The target is an HNH nuclease domain-containing protein.

Target sequence: MSFTQQELLDNFRYEDGKLFRTTGRNAGKECCVSTGNGYYRISLGNRTMLRHRAIFLMHHGYLPDLVDHVNTIKGDDRIENLREQTVPGNLRNIKYKKGMHVYPSGSKNWQVVFTINRKRVVKGTYDNYEVACSMAKMFRGQLYGIESIQ

Starting minibinder sequence: SKYSFTEKQKRQIKRHLRNFVKGFKKNGIHSDDEMIAMIMNLLVEVISPAKLRIIRRLMKEVLAEQ

Structure prediction before any mutation:
């Protein structure tokens, strides 16, 4: 069974290679159930998914056939440690920076920055950190959702 | 299609656009023109111009529902 990016974003929160539920009776709890092969899994109802694949989908908006770990340590599911395993000649690899990418800009402002097609792209400057974070989260979720539809 | 979306795809896109509108309003952005400009500017990186024109039209439909 598969999940959509929006379902994952609606029900889980990412933090430093870990996922926490945000809905249901287990809200606030870390998703840390091991598969026994060094991977972790998440569930929503009777559907399950490997944690590192869920993290990839949440950040990149698509799910390749294979996601592997750059440092070869299974269970180190930090987004910067996950890479699409390239099938020769055919897969577009869309890099999306880990977590929220909100950076100081001058003394008063905050920039929302994404890496899209290997380029850093500023997608707004805001005078409030929490607004910048909220915009970054919204942009990340919906941008990759729309991209995956084409 | 390289130049179009199916009706199912258009419905899926509108769901995301409605989520955009909700998020903009929560963050104090209420102008329809500003919302459209911000979404088009965001999507230009990953969506072709032909498809982007379709999404702009869908966004206007979503805003008219509000």
């Amino acid at each position: 069974m598969s999940f959509t990016q929006q379902e994952l974003l609606d029900n889980f929160r990412y933090e430093d290679g870990k996922l926490f539920r945000t809905t249901g009776r287990n809200a606030g709890k870390e998703c840390c159930v091991s598969t026994g092969n060094g991977y972790y899994r998440i569930s929503l109802g009777n559907r399950t998914m490997l944690r590192h694949r869920a993290i990839f989908l949440m950040h990149h908006g698509y799910l390749p056939d294979l996601v592997d770990h750059v440092n070869t340590i299974k269970g180190d599911d930090r987004i910067e440690n996950l890479r699409e395993q390239t099938v020769p000649g055919n897969l577009r690899n869309i890099k999306y920076k880990k977590g929220m990418h909100v950076y100081p800009s001058g003394s008063k402002n905050w920039q929302v920055v994404f890496t899209i097609n290997r380029k850093r792209v500023v997608k707004g400057t805001y005078d409030n950190y929490e607004v910048a974070c909220s915009m970054a989260k919204m942009f990340r979720g919906q941008l990759y959702g729309i991209e995956s539809i084409q | 299609s390289k130049y179009s979306f199916t009706e199912k795809q258009k419905r899926q896109i509108k769901r995301h656009l409605r989520n955009f509108v909700k998020g903009f309003k929560k963050n104090g952005i209420h102008s329809d023109d500003e919302m459209i400009a911000m979404i088009m500017n965001l999507l230009v990186e990953v969506i072709s111009p032909a498809k982007l024109r379709i999404i702009r039209r869908l966004m206007k439909e979503v805003l008219a529902e509000q």

All structures and outcomes described here are computed predictions, and none has been checked by experiment.

## Design 1: L43D and K51H

The first design paired L43D with K51H, and predicted affinity fell. The binder's Leu43, in its second helix, had rested against target Ile146, while Lys51, in its third, grazed target Gln150. The mutant could not be placed reliably on the target. A charged aspartate beside a hydrophobic isoleucine is a plausible cause, though neither mutation was tested alone. The starting sequence remained the working design.

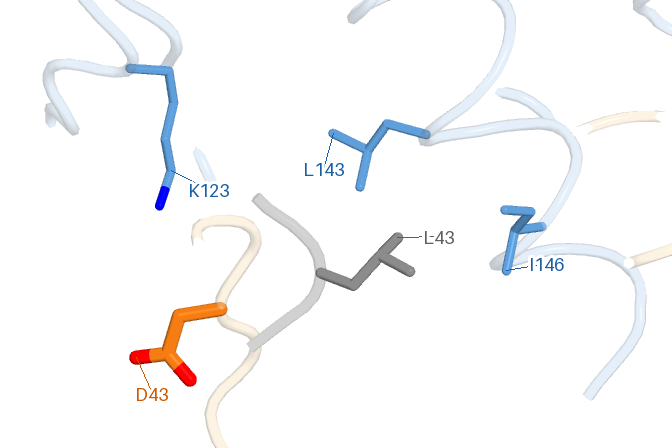
L43D overlaid on the earlier pose near target Lys123, Leu143 and Ile146, with the old side chain gray, the new one orange and target residues blue. Here and below, any dashes link polar atoms that lie close in one sampled model; a bond that most other predictions lack is treated as absent in the text.

## Design 2: G23V and L42E

Combining G23V with L42E lowered predicted affinity. Gly23, in the binder's first helix, had only brushed target Met138, but Leu42, in its second, had nestled against target Lys123, Phe139 and Leu143. No trustworthy pose emerged for the mutant. Although glutamate could pair with lysine, burying its charge beside two hydrophobic side chains may have cost more.

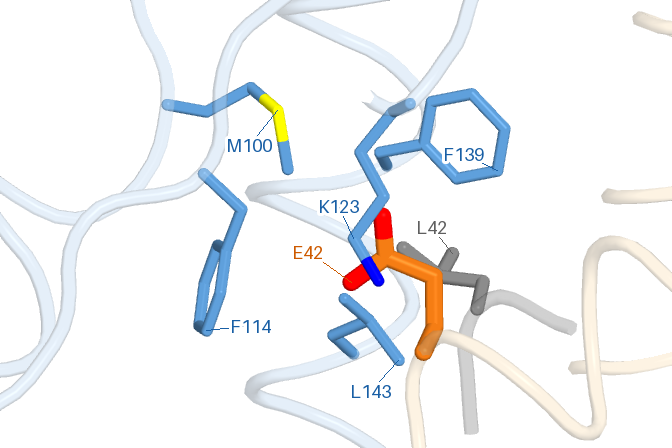
L42E among target residues including Lys123, Phe139 and Leu143.

## Design 3: G23F and N27T

With G23F and N27T, both in the first helix, predicted affinity dropped. Binder Asn27 had hydrogen-bonded to target Ser134 and leaned on target Met135. The shorter threonine might not reach that serine, and phenylalanine might crowd target Met138 where glycine had fitted. The mutant's placement was too uncertain to confirm either idea.

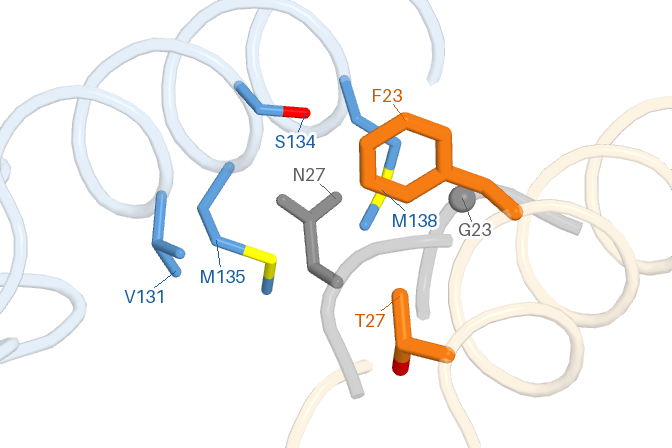
N27T and G23F overlaid on the earlier pose, beside target Val131, Ser134, Met135 and Met138.

## Design 4: Q12E

Q12E left predicted affinity about the same. The binder's Gln12, in the first helix, had lain against target Ile149, and glutamate did likewise. The two side chains are nearly identical in shape, which may matter more at this contact than charge. The working design kept glutamine.

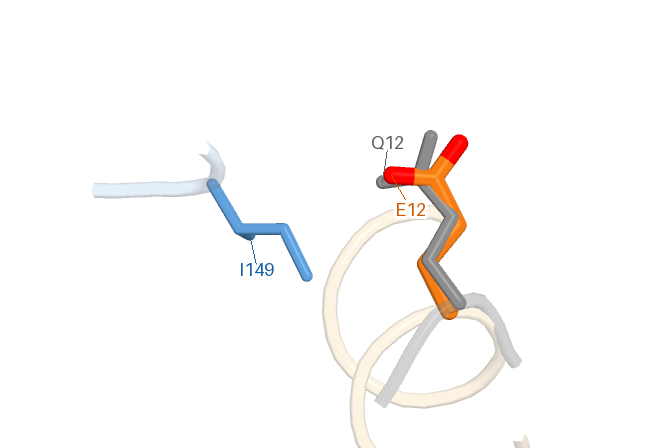
Q12E next to target Ile149.

## Design 5: H16N and I47Y

H16N and I47Y came next, and predicted affinity fell. In the binder's first helix, His16 had hydrogen-bonded to target Gln142 and covered target Gly145 and Ile146. Binder Ile47, in the loop after the second helix, had touched target Gln150. The new binding arrangement was unresolved, but asparagine may have covered too little surface, or tyrosine may have been too bulky.

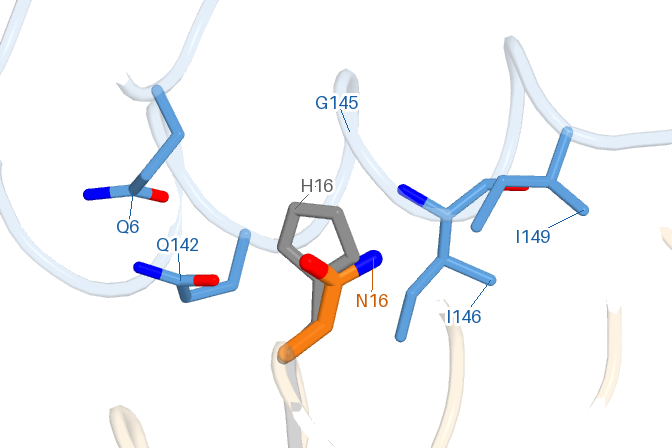
H16N overlaid on the earlier pose near target Gln142, Gly145, Ile146 and Ile149.

## Design 6: G23T and L43V

When G23T was joined with L43V, predicted affinity declined, and the model found no dependable pose. Valine kept binder position 43 hydrophobic, but it is shorter than leucine and may have missed target Ile146. Threonine, meanwhile, added bulk near target Met138. Both new residues also branch close to the backbone, a shape that helices accommodate less readily than leucine's.

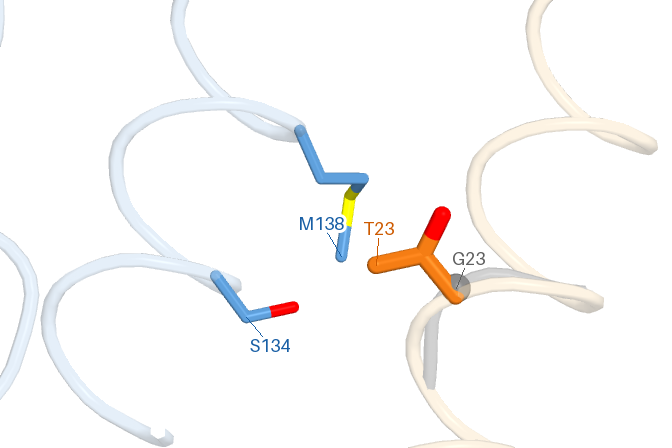
G23T overlaid on the earlier pose, with target Ser134 and Met138.

## Design 7: H16R

On its own, H16R kept predicted affinity roughly level. Like histidine, the binder's Arg16 lay over target Gly145 and Ile146, but its hydrogen bond went to the backbone of Gly145 in place of target Gln142. Binder Met38 also picked up a contact with target Phe139. Trading one hydrogen bond for another apparently brought little, and the working design was unchanged.

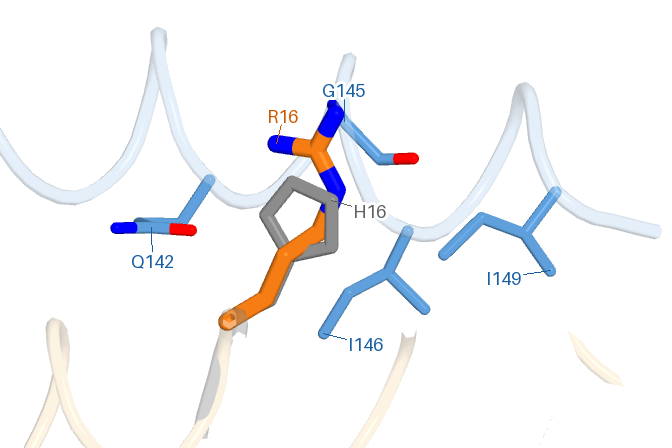
H16R near target Gln142, Gly145, Ile146 and Ile149, with the old binder overlaid on the new pose.

## Design 8: F24G and I47T

The pair F24G and I47T sent predicted affinity down. Phe24, in the binder's first helix, had spread its ring across target Met135, Met138 and Phe139. Glycine has no side chain to cover that hydrophobic patch, and threonine offers target Gln150 less surface than isoleucine did. Either loss could have contributed, and the mutant had no convincing pose to examine.

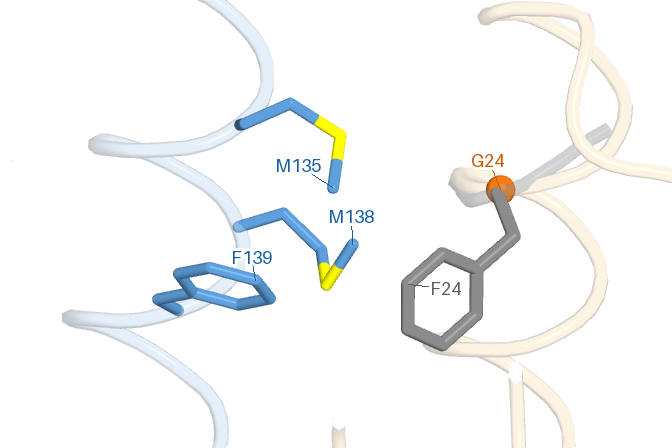
F24G overlaid on the earlier pose, facing target Met135, Met138 and Phe139.

## Design 9: Q12I and L17A

After Q12I and L17A were made in the first helix, predicted affinity fell and the binder's position became uncertain. Its Gln12 had contacted target Ile149, while its Leu17 had scarcely reached target Ile146. These modest contacts do not explain the fall, although trimming leucine to alanine might have loosened the binder's own core.

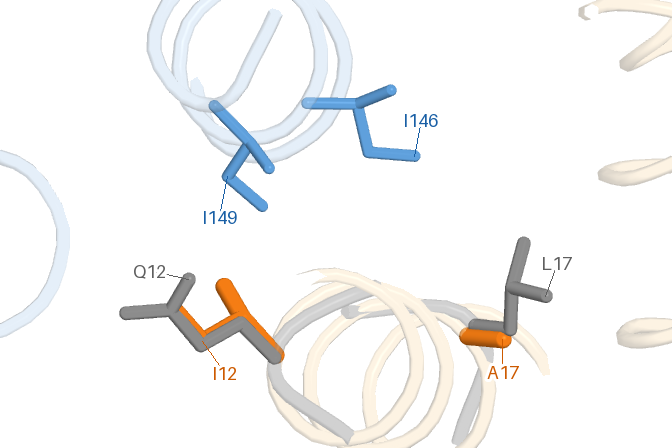
Q12I and L17A overlaid on the earlier pose, beside target Ile146 and Ile149.

## Design 10: F20M and V46I

With F20M and V46I, predicted affinity rose. In the binder's first helix, Met20 retained phenylalanine's contacts with target Met138 and Gln142 but gave up target Phe139. In the binder's loop, Ile46 did what valine had done, pressing against target Leu143 and Glu147 and hydrogen-bonding through its backbone to target Gln150.

Neither residue gained a partner, so the benefit may lie in a closer fit, since methionine is flexible and isoleucine is a little larger than valine. Their separate shares are unknown, and both entered the working design.

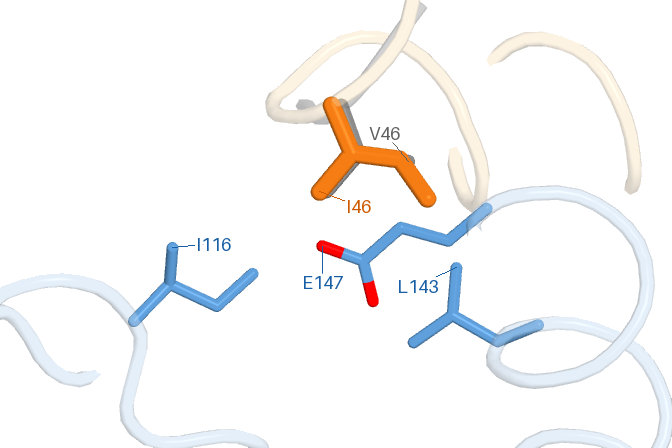
V46I beside target Ile116, Leu143 and Glu147.

## Design 11: Q9F and M20W

Adding Q9F and M20W made predicted affinity fall sharply. Gln9, early in the binder's first helix, had rested on target Ile149 and hydrogen-bonded to its backbone, a bond that phenylalanine's side chain cannot make. A rigid tryptophan may also have been too large for methionine's place against target Met138 and Gln142. The complex could not be modelled with confidence.

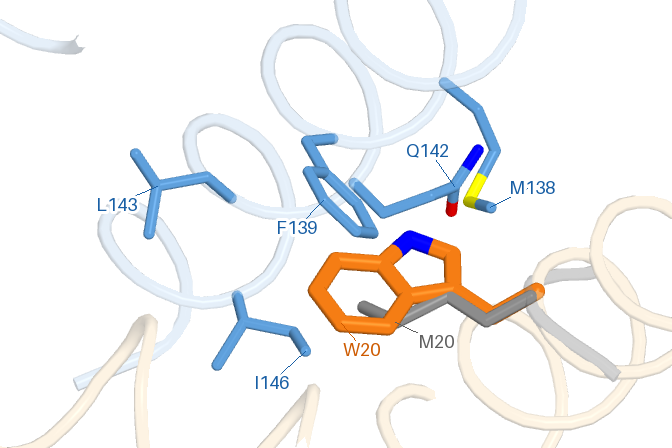
M20W overlaid on the earlier pose, among target Met138, Phe139, Gln142, Leu143 and Ile146.

## Design 12: H16R

H16R returned, now alongside the binder's Met20 and Ile46, and predicted affinity rose sharply. This time Arg16 preserved histidine's hydrogen bond to target Gln142 and also lay against that residue, while still covering target Gly145 and Ile146. Elsewhere, binder Asn27 lost contact with target Val131.

Arginine's long stem and polar tip probably let it pack and bond at once. The contrast with design 7 suggests that its value depended on one or both of the intervening mutations. H16R joined the working design.

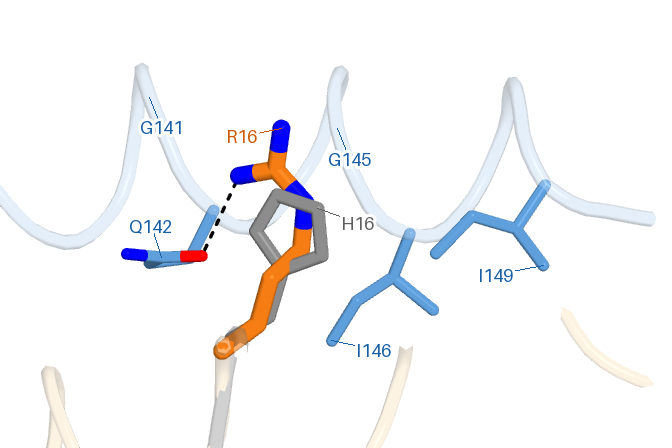
H16R with target Gly141, Gln142, Gly145, Ile146 and Ile149.

## Design 13: R16I

R16I lowered predicted affinity. The binder's Ile16 still sat against target Gln142, Gly145 and Ile146, but its hydrocarbon side chain could not hydrogen-bond to Gln142. Because this was a single mutation that kept the same neighbours, it suggests that arginine's polar tip contributed beyond packing alone. Arginine stayed.

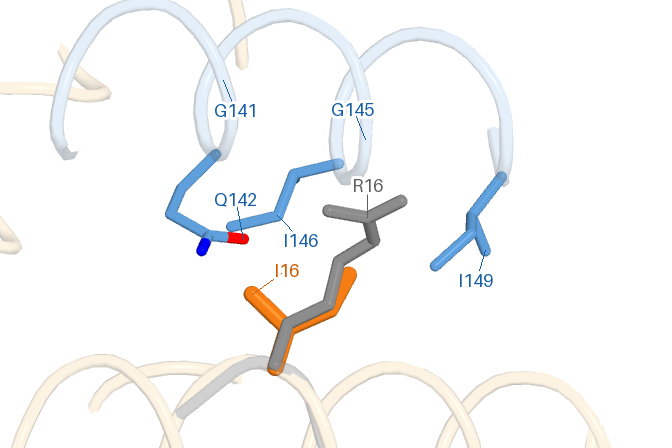
R16I with target Gly141, Gln142, Gly145, Ile146 and Ile149.

## Design 14: E45K and I55T

E45K together with I55T brought a steep fall in predicted affinity. The binder's loop residue Glu45 had formed a salt bridge with target Lys123 while lying against target Ile116 and Val121. Binder Ile55, in the third helix, had only skimmed target Ile146. No reliable pose was found. Repulsion between the two lysines is a likely culprit, though threonine could also have disturbed the binder's fold.

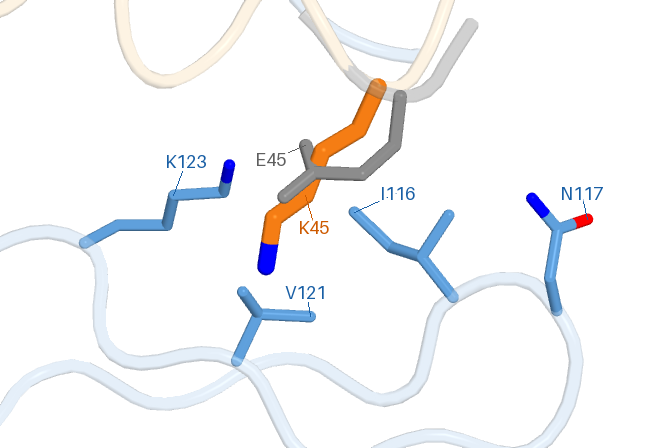
E45K overlaid on the earlier pose near target Ile116, Asn117, Val121 and Lys123.

## Design 15: Q12W and E45L

This design carried Q12W and E45L, and predicted affinity fell a long way. The binding geometry was left in doubt. Leucine at binder position 45 could in principle suit target Ile116 and Val121, but it cannot form the salt bridge to target Lys123. That again points to the negative charge, although a bulky tryptophan beside target Ile149 may share the blame.

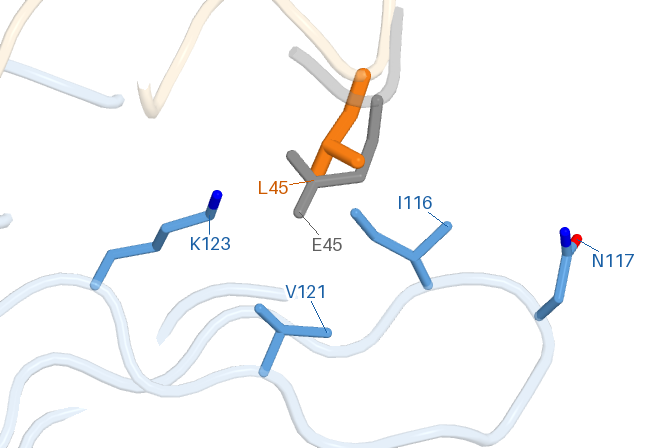
E45L near target Ile116, Asn117, Val121 and Lys123.

## Design 16: N19G and F24A

Under N19G and F24A, predicted affinity dropped steeply, with no well-defined pose. Binder Asn19 had made only glancing contact with target Met138 and Gln142, but glycine there could destabilize the first helix. Alanine at binder position 24, like glycine earlier, removed the ring that had covered target Met135, Met138 and Phe139, probably leaving that patch exposed.

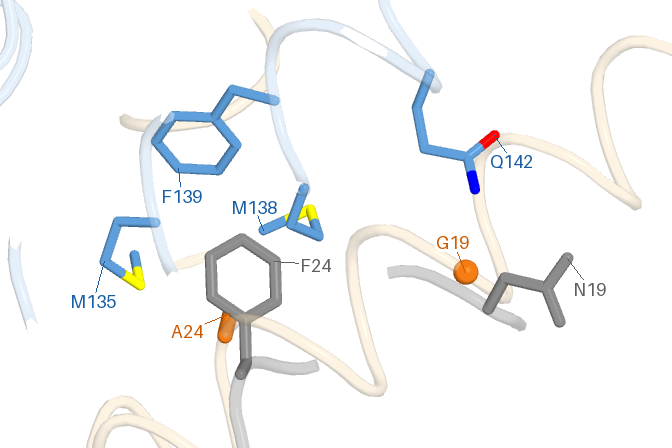
F24A and N19G opposite target Met135, Met138, Phe139 and Gln142.

## Design 17: T6S and I39V

T6S combined with I39V raised predicted affinity. Binder position 6 lies in the loop before the first helix and position 39 in the second helix, and neither touched the target consistently before or after. The contacts therefore do not explain the gain. Each mutation removed a single carbon, which may have subtly adjusted the binder's own shape. Both were carried into the working design.

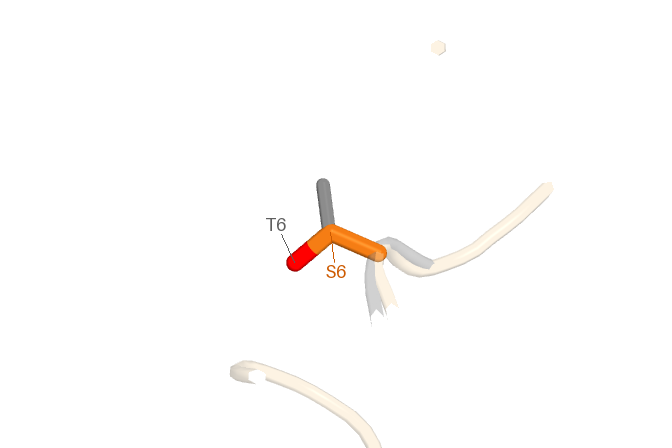
T6S with the old binder overlaid on the new pose and no target residue near enough to draw.

## Design 18: N27R and L42V

With N27R and L42V, predicted affinity fell sharply. The binder's Arg27 kept the hydrogen bond to target Ser134, but its packing moved from target Val131 and Met135 to Ser134 and Met138. Binder Val42 still met target Lys123, Phe139 and Leu143, yet lacked the backbone hydrogen bond that leucine had made to Lys123.

The whole binder shifted. Its Ile13 and Met20 reached target Ile146 and Leu143, respectively, and its Arg16 bonded to the backbone of target Gly141. Meanwhile its Glu45 parted from target Ile116, and its Ile46 from target Leu143. The gains along the first helix apparently did not repay the losses, and neither mutation was kept.

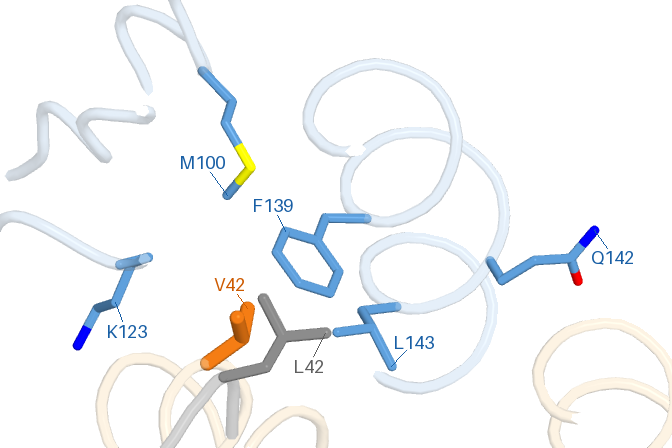
L42V among target Met100, Lys123, Phe139, Gln142 and Leu143.

## The final design

The best design overall was design 17, which carried T6S, H16R, F20M, I39V and V46I. Its predicted affinity was far above that of the starting sequence, and its interface was modelled with confidence.

Final sequence: SKYSFSEKQKRQIKRRLRNMVKGFKKNGIHSDDEMIAMVMNLLVEIISPAKLRIIRRLMKEVLAEQ

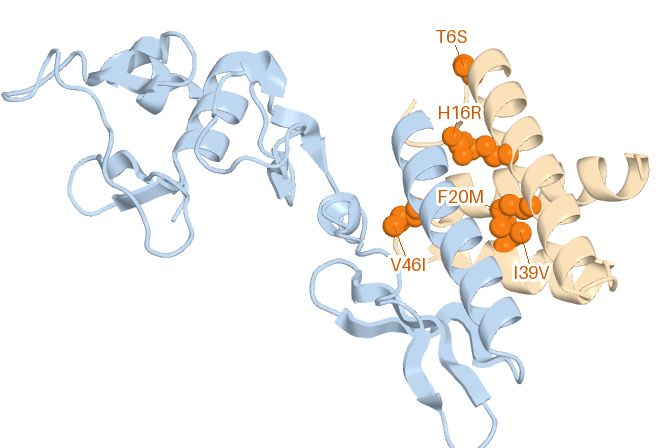
The whole final complex, with the target pale blue, the binder pale orange and side chains that differ from the start as orange spheres.

## What this target wants from a binder

The predictions favor a first helix that lies along the target from Val131 to Ile149. At its center, binder Phe24 and a flexible Met20 cover the hydrophobic patch of target Met135, Met138 and Phe139. Hydrogen bonds flank them, from binder Asn27 to target Ser134, binder Arg16 to target Gln142, and binder Gln9 to the backbone of target Ile149. Arginine paid off only with Met20 and Ile46 in place.

In the second helix and following loop, the favored binder keeps Leu42, Leu43 and Ile46 against target Phe139, Leu143 and Ile146, with an acidic Glu45 facing target Lys123.

The predictions argue against charging binder positions 42 or 43, shortening those leucines, removing the ring at 24 or losing the acid at 45. Designs with larger residues at 23, tryptophan at 20 or a replacement for Asn27 also fared poorly. All of these warnings come from paired mutations, so each identifies a likely risk whose individual cost remains unknown.